Nanobody design against a DUF4160 domain-containing protein from Castellaniella

Target sequence: MATILRFEGWRVVIYPNDHRPPHVHVIGHDAEAVFWLNCPHGPPEPARIAGLAHHTLSRIRKRLEAHAHLLCLHWSMTHDDL

Starting nanobody, numbered sequentially like the target: QVQLQESGGGVVGPGGSLRLACAFSGRIGSGTILAWFRQTPGEERDFVAAIPWATDSPSYGDFVEGRFTITRDNAKNTVNLQMNFLKPEDTADYYCAAVVWGRNGSSRLYWGQGTQVTVSS

A model of the two together, with the target as the first chain:
């Protein structure tokens, strides 16, 4: 497990045992979301949203978009580095 | 396949500047992301900077703090890292990397051999 970003009480992580397509988990105190990365250029898309207000989801989405290439790099390092 | 070769490393005093270059060969598609990483002995590689080949949308690691600039030169097939205001903690081996994304969400990751940067008084 690699924590790639932290913001506003959220952690953005990539699990080494997860399957394609490239995605991240956004983990908070009482909630978790999953976003498809749509590598290499994004934009990240919500795949699973549970217990998140629209405003919170929008802020998460913006932060992920700002780092889309970095997140795709880390997915590749975790799953595709030979 | 992609081959990468770094150059431009060396020894410089604190506050100094260096410009690293990464020459690459092979076909670079719109799904390619070029990056610099650095590594000190006994540590994992740290992300320094990335730029997609297709767009001018660079990203930087937090420790960069505006001191480094990644650029690409499509005509020369190079990606460069301008490093200013260097500190002793910037001492590391600097690696160029390329991630080539294909269909189906898979990728290939290529690394250069590295170039040493040493910042000492």
């Amino acid at each position: 497990m690699a924590t790639i970003l932290r913001f506003e009480g959220w952690r953005v992580v990539i699990y080494p045992n997860d399957h394609r397509p490239p995605h991240v988990h956004v983990i908070g105190h009482d909630a978790e979301a999953v976003f498809w990365l749509n590598c290499p250029h994004g934009p990240p898309e919500p795949a699973r949203i549970a217990g998140l207000a629209h405003h919170t989801l929008s802020r998460i989405r913006k932060r992920l978009e700002a780092h889309a290439h970095l997140l795709c790099l880390h997915w590749s390092m975790t799953h595709d580095d030979l | 396949q992609v081959q990468l070769q770094e150059s431009g490393g060396g020894v410089v005093g604190p506050g100094g500047s260096l410009r690293l270059a990464c020459a690459f060969s092979g076909r670079i598609g719109s799904g390619t992301i070029l990056a610099w990483f650095r590594q000190t002995p006994g540590e994992e590689r740290d992300f320094v900077a990335a730029i997609p080949w297709a767009t001018d949308s660079p990203s930087y690691g937090d420790f960069v703090e505006g001191r480094f600039t990644i650029t690409r030169d499509n005509a020369k097939n190079t990606v460069n890292l301008q490093m200013n205001f260097l500190k002793p903690e910037d001492t590391a081996d600097y690696y160029c990397a390329a991630v080539v994304w294909g269909r189906n969400g898979s990728s290939r990751l290529y690394w250069g051999q590295g170039t040493q940067v040493t910042v000492s008084s």

Every structure and binding outcome here is computed, and none has been measured.

The model says the first step, P52N+W101F, strengthens the interface. In CDR2, N52 keeps proline's contact with target H69 and adds hydrogen bonds to target H41 and the P40 backbone, which proline cannot donate. In CDR3, the smaller F101 still lies against target C39, P40 and C72 but gives up P22, W75 and S76. Binder S59 also gains a hydrogen bond to target H69. Neither swap can be credited alone, and both enter the template, the best design so far.

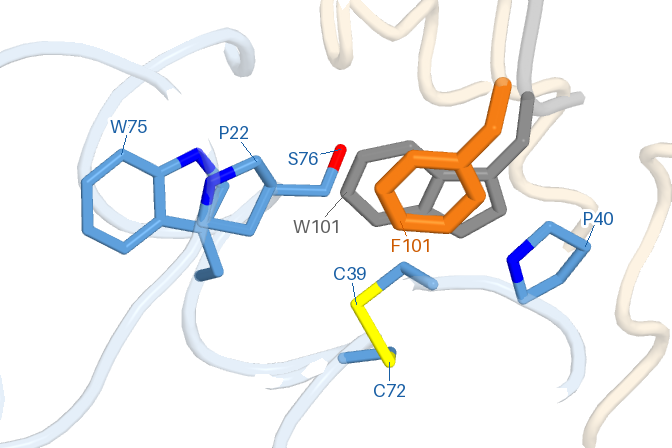
W101F beside target C39, P40 and C72, with the old side chain gray, the new one orange and target residues blue. Each close-up shows one of several predicted models, with close polar atoms joined by dashes; the text follows the consensus of the predictions, so the two can differ.

The prediction for I33T+N104S is a large setback. I33 in CDR1 rests against target P40, H69 and L73, whereas the shorter, polar threonine only grazes H69. Position 104 in CDR3 loses just a faint contact with target R20, so the lost hydrophobic cover at 33 is the likelier cause. The template stands.

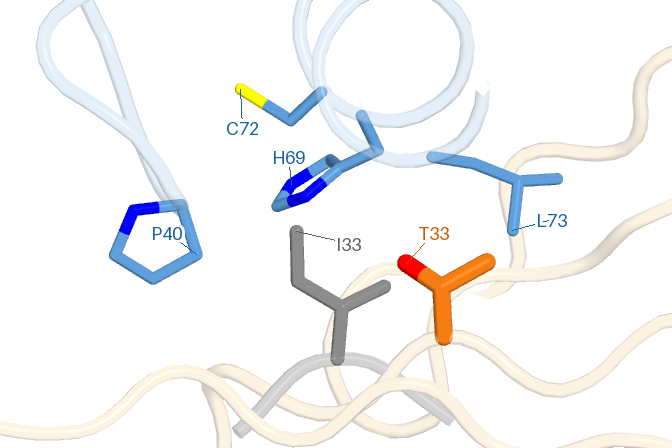
I33T beside target P40, H69 and L73.

In this model, F101S+S106R appears to leave the binder much worse at binding, and no reliable pose emerges. Serine removes the ring covering target C39, P40 and C72, while arginine puts a positive charge in CDR3 next to target R20. Either could be responsible, and neither is kept.

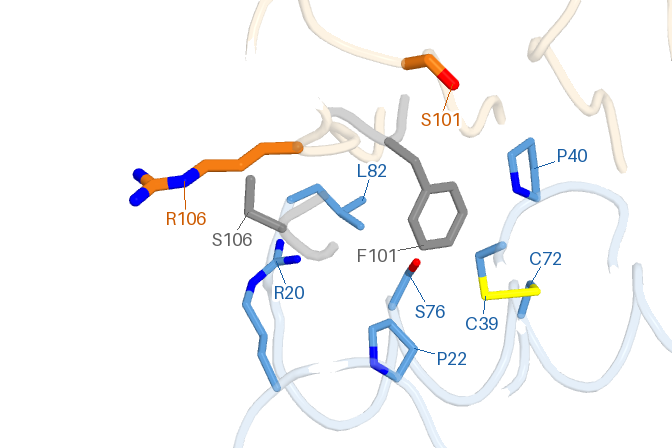
F101S+S106R with target R20, C39, P40 and C72.

Relative to the template, S106R+S107E weakens the predicted association. R106 hardly reaches target R20. Further along CDR3, E107 trades serine's hydrogen bonds to target S76 and D80 for a salt bridge with R20 and a hydrogen bond to W75. The acidic D80 may make a poor neighbor for glutamate. Both swaps are dropped.

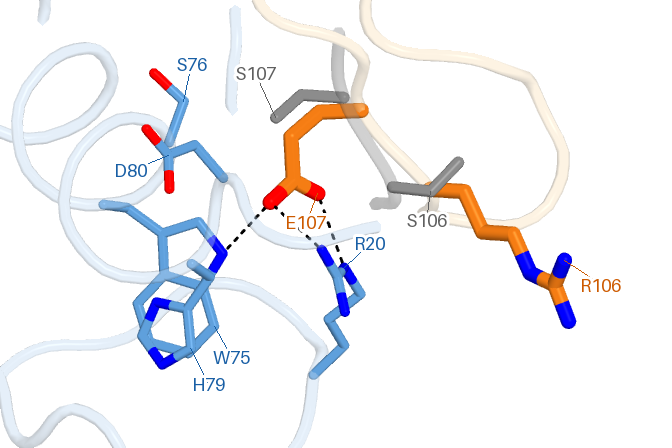
S107E+S106R with target R20, W75, S76 and D80.

The variant N52S+S107R gives a large loss of predicted affinity and docks differently. S52 holds no stable contact, losing asparagine's links to target P40, H41 and H69, perhaps because it is too short. R107 hydrogen-bonds to target S76 and the D81 backbone and touches L82, but the changed pose makes blame hard to assign. The template stays.

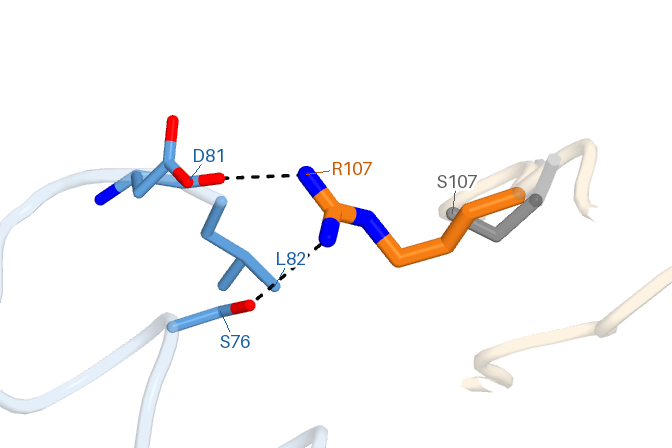
S107R with target S76, D81 and L82, the old binder laid onto the new pose.

Given S30I+I33M, the binder is predicted to bind worse. Both CDR1 positions keep their partners: the backbone at 30 bonds to target H41, and M33 covers target P40, H69 and L73. Elsewhere, binder N52 loses its packing against target H69. Flexible methionine may fit less snugly than isoleucine, but the contacts do not settle it. The pair is discarded.

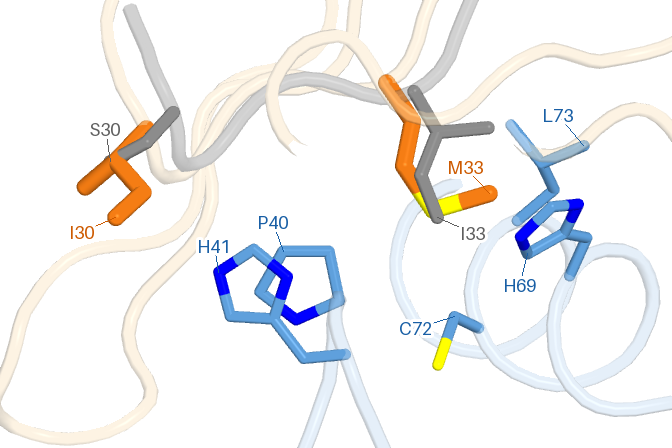
I33M+S30I with target P40, H41, H69 and L73.

The model says G31S leaves the interface about as strong as before. Serine turns a glancing CDR1 contact with target P40 into a closer one, apparently too little to matter. The template keeps glycine.

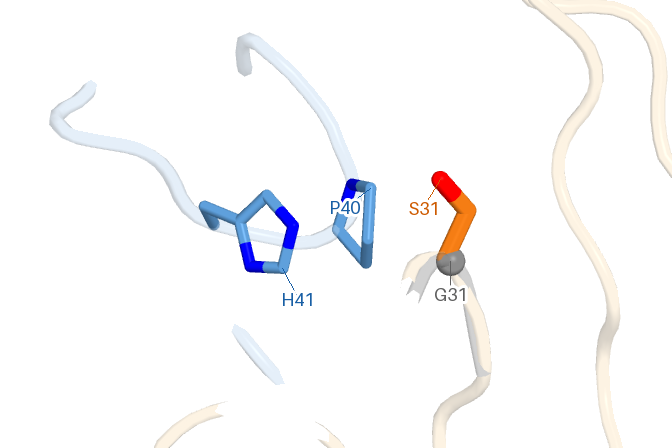
G31S beside target P40 and H41.

S107N comes out as a neutral change in the prediction. Asparagine gives up serine's hydrogen bonds to target S76 and D80, lies against S76, and bonds to D81 and the H79 backbone. This looks like an even exchange between compact polar residues along the target's C-terminal loop. S107 remains.

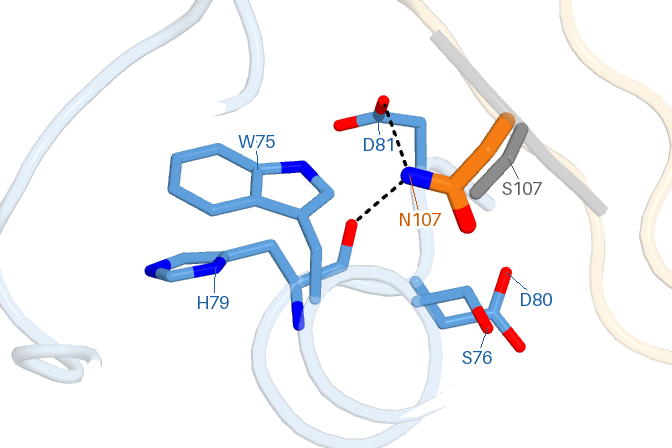
S107N with target S76, H79, D80 and D81.

In this model, N104D+L109T appears to make the binder worse at binding. D104, like asparagine, only brushes target R20. T109 in CDR3 exchanges leucine's contacts with target M77 and D81 for a hydrogen bond to S76, and binder N52 loses its packing against target H69. The cost cannot be pinned on either swap, and the template is unchanged.

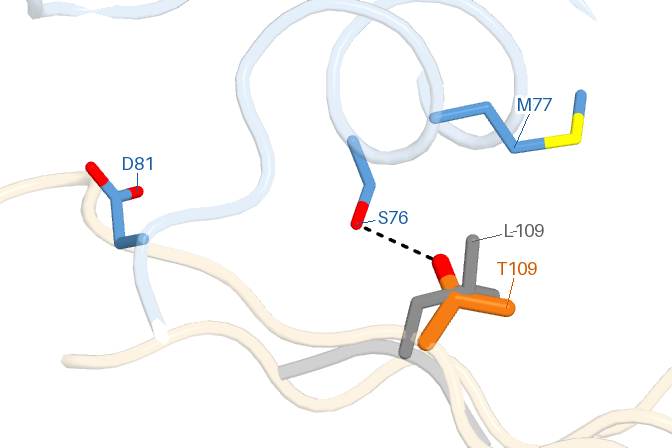
L109T with target S76, M77 and D81.

Relative to the template, S30H+A50Q greatly weakens the predicted association. H30 keeps the backbone bond to target H41, and Q50 in CDR2 still meets target H69. However, binder N52 loses its hydrogen bonds to target P40 and H41, and binder I33 leaves target L73. The longer glutamine may crowd its neighbors. Neither swap is carried forward.

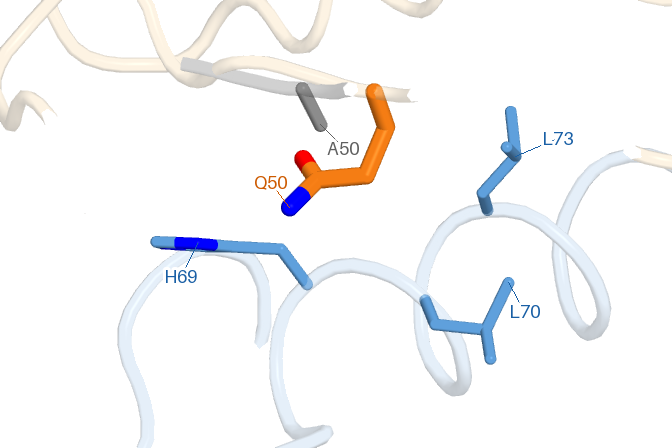
A50Q with target H69, L70 and L73.

The variant N52P+N104D loses predicted affinity. Restoring proline preserves the contact with target H69 but removes the hydrogen bonds to P40 and H41. D104 now forms a salt bridge with target R20, yet the pair still falls short. This suggests N52 is useful, although N104D is common to this setback and an earlier one. The template keeps both asparagines.

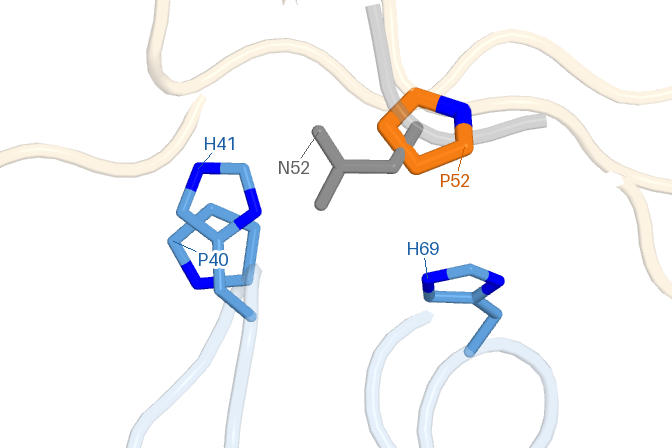
N52P with target P40, H41 and H69.

With S59T+G105E, the binder is expected to bind far worse. T59 in CDR2 retains the hydrogen bond to target H69 but shifts its packing to L70. In CDR3, glutamate presses against target P22, N38 and C39, where glycine only skimmed the surface. Binder I33 loses target P40 and binder A50 loses target H69, so the added bulk may displace the loops. The pair is dropped.

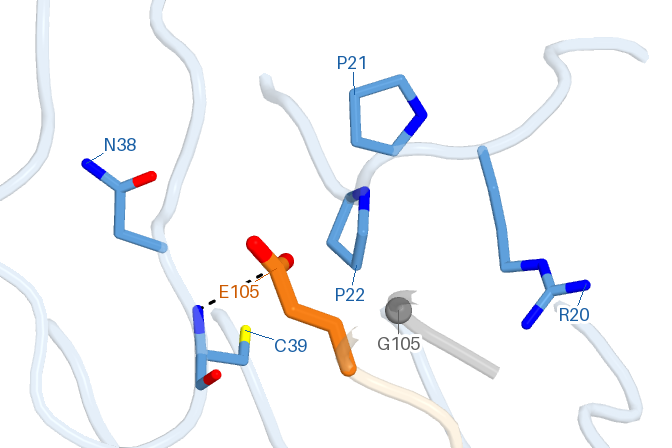
G105E with target P22, N38 and C39.

The model says V99A strengthens the interface. Valine in CDR3 sits against target L73 and S76, which alanine scarcely reaches. Meanwhile, binder F101 gains target P22, and binder S107 moves its hydrogen bonding from target S76 and D80 to the H79 backbone. The smaller side chain plausibly lets the loop settle better against the helix. V99A joins the template.

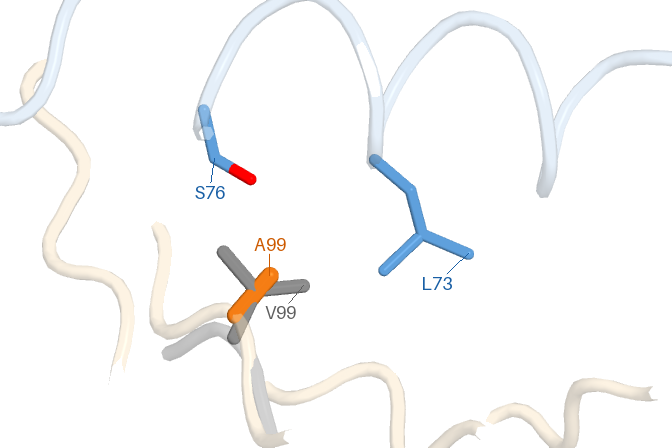
V99A beside target L73 and S76.

The prediction for S59H+L109W is a severe setback. H59 touches target L70 but loses serine's hydrogen bond to H69. W109 spreads over target L73, S76, M77 and L82, while binder A35 and F37 lose L73 and binder I33 loses target P40. The large ring may gain its contacts at its neighbors' expense. Neither swap is kept.

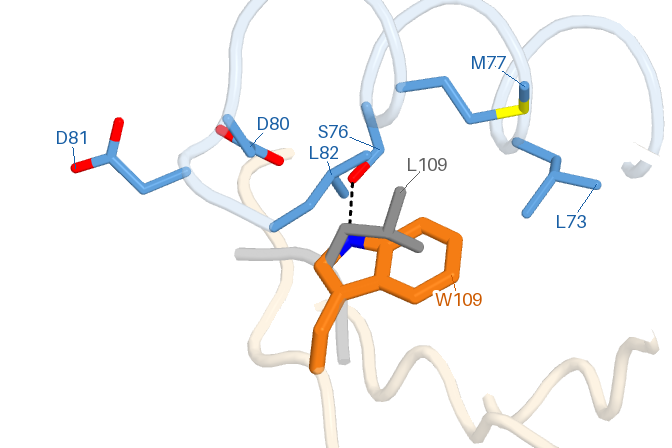
L109W with target L73, S76, M77 and L82.

In this model, I33Y+T55M appears to leave binding much weaker. Tyrosine retains isoleucine's partners, adds target C72 and hydrogen-bonds to the P40 backbone. M55 in CDR2, like threonine, only grazes target H41. Binder S30 and N52 lose their bonds to H41 and framework F37 loses target L73, suggesting the ring is too large here. The template holds.

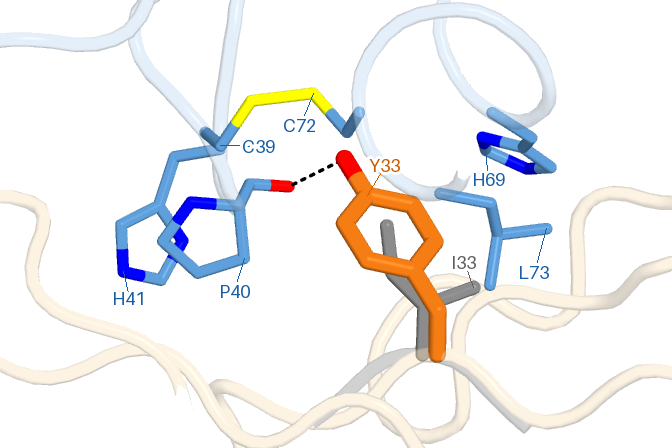
I33Y with target P40, H69, C72 and L73.

Relative to the template, T55R+L109T strengthens the predicted association. The long R55 reaches the backbone of target H41 with a hydrogen bond, as binder S30 and N52 release H41 and N52 bonds to target H69. T109 stays against target M77 and hydrogen-bonds to S76 and the backbones of both, suiting the exposed end of a helix. L109T fared worse alongside N104D, before V99A, so its context may matter, or R55 may supply the gain. Both swaps enter the template.

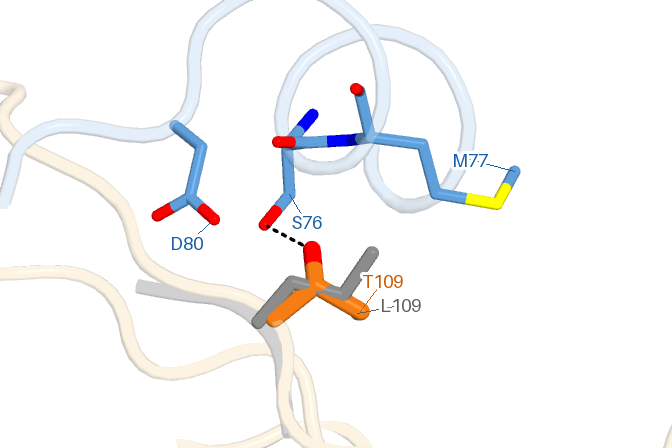
L109T with target S76, M77 and D80.

The variant A35Y+R108S shows a steep loss of predicted affinity, and the model cannot place it reliably. A35 at the end of CDR1 lies against target L73, probably with little room for tyrosine. R108 in CDR3 touches target L82 and forms a salt bridge with D80, which serine cannot replace. Either could explain the result, and both are dropped.

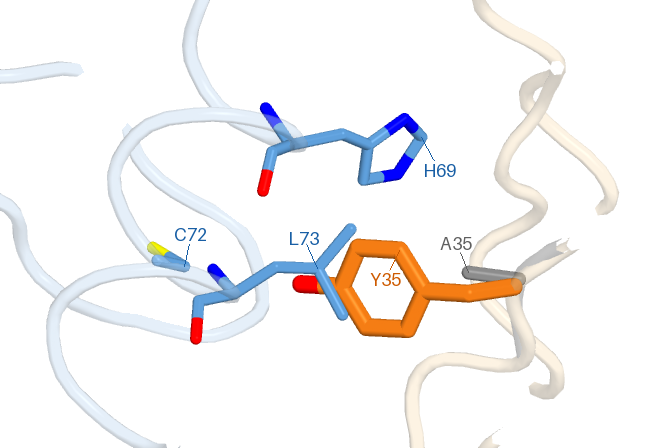
A35Y with target H69, C72 and L73, the variant laid onto the earlier design's pose.

Given A50L+V100L, the binder is predicted to bind worse. Position 100 in CDR3 has no lasting target contact with either residue. L50 adds target L70 to its contact with H69, but binder N52 loses its hydrogen bonds to target P40 and H69, and binder I33 loses P40. As with glutamine, crowding at 50 is a plausible cause. The template is retained.

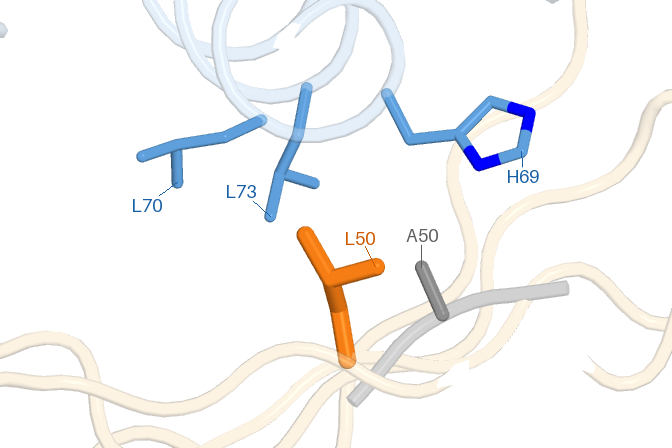
A50L with target H69, L70 and L73.

The model says G31S+S57T leaves the interface essentially intact. S31 again moves closer to target P40, while position 57 in CDR2 remains at the fringe of target H69. Both appear peripheral, and neither swap is adopted.

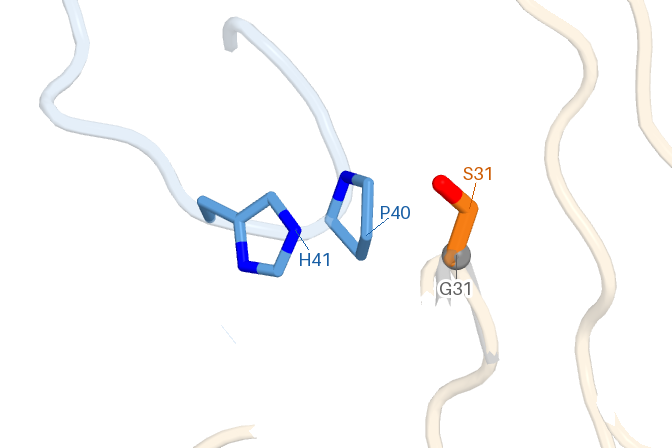
G31S with target P40 and H41.

The best design overall carries P52N+T55R+V99A+W101F+L109T. It is predicted to bind far better than the starting nanobody, with a confidently modelled interface.

Final sequence: QVQLQESGGGVVGPGGSLRLACAFSGRIGSGTILAWFRQTPGEERDFVAAINWARDSPSYGDFVEGRFTITRDNAKNTVNLQMNFLKPEDTADYYCAAAVFGRNGSSRTYWGQGTQVTVSS

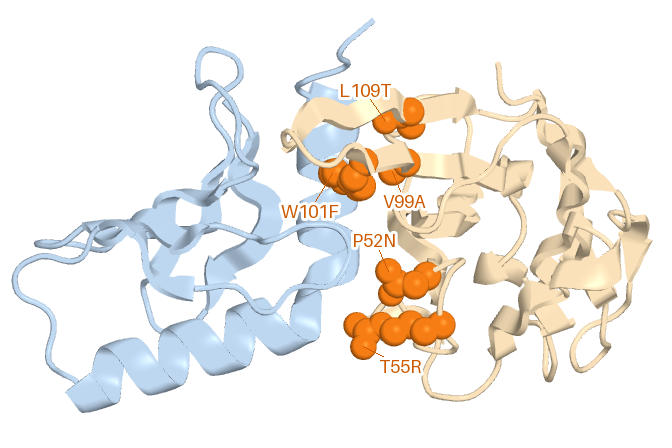
The final complex, with the target pale blue, the binder pale orange and side chains that differ from the start as orange spheres.

The predictions favor a close hydrophobic fit over the target's helical face and P40 loop. Binder I33 covers target P40, H69 and L73, binder F101 covers target P22, C39, P40 and C72, and framework F37, F47 and W111 together cover target L70, L73 and M77. Small residues are favored at binder positions 35, 50 and 99, though only V99A is tested alone.

Around that core, the predictions favor hydrogen bonding from binder N52, R55 and S59 to target H69 and the P40 and H41 backbone. Near the target's C-terminus, they favor serine or asparagine at binder 107, threonine at 109 in the company of R55, and R108 opposite target D80. Variants with more bulk at binder 33, 35, 50, 59, 105 or 109, a small polar residue at 33 or 101, aspartate at 104, or a charge at 106 or 107 all fare worse in the model. Each comes paired with another swap, so these are cautions about what to avoid rather than isolated effects.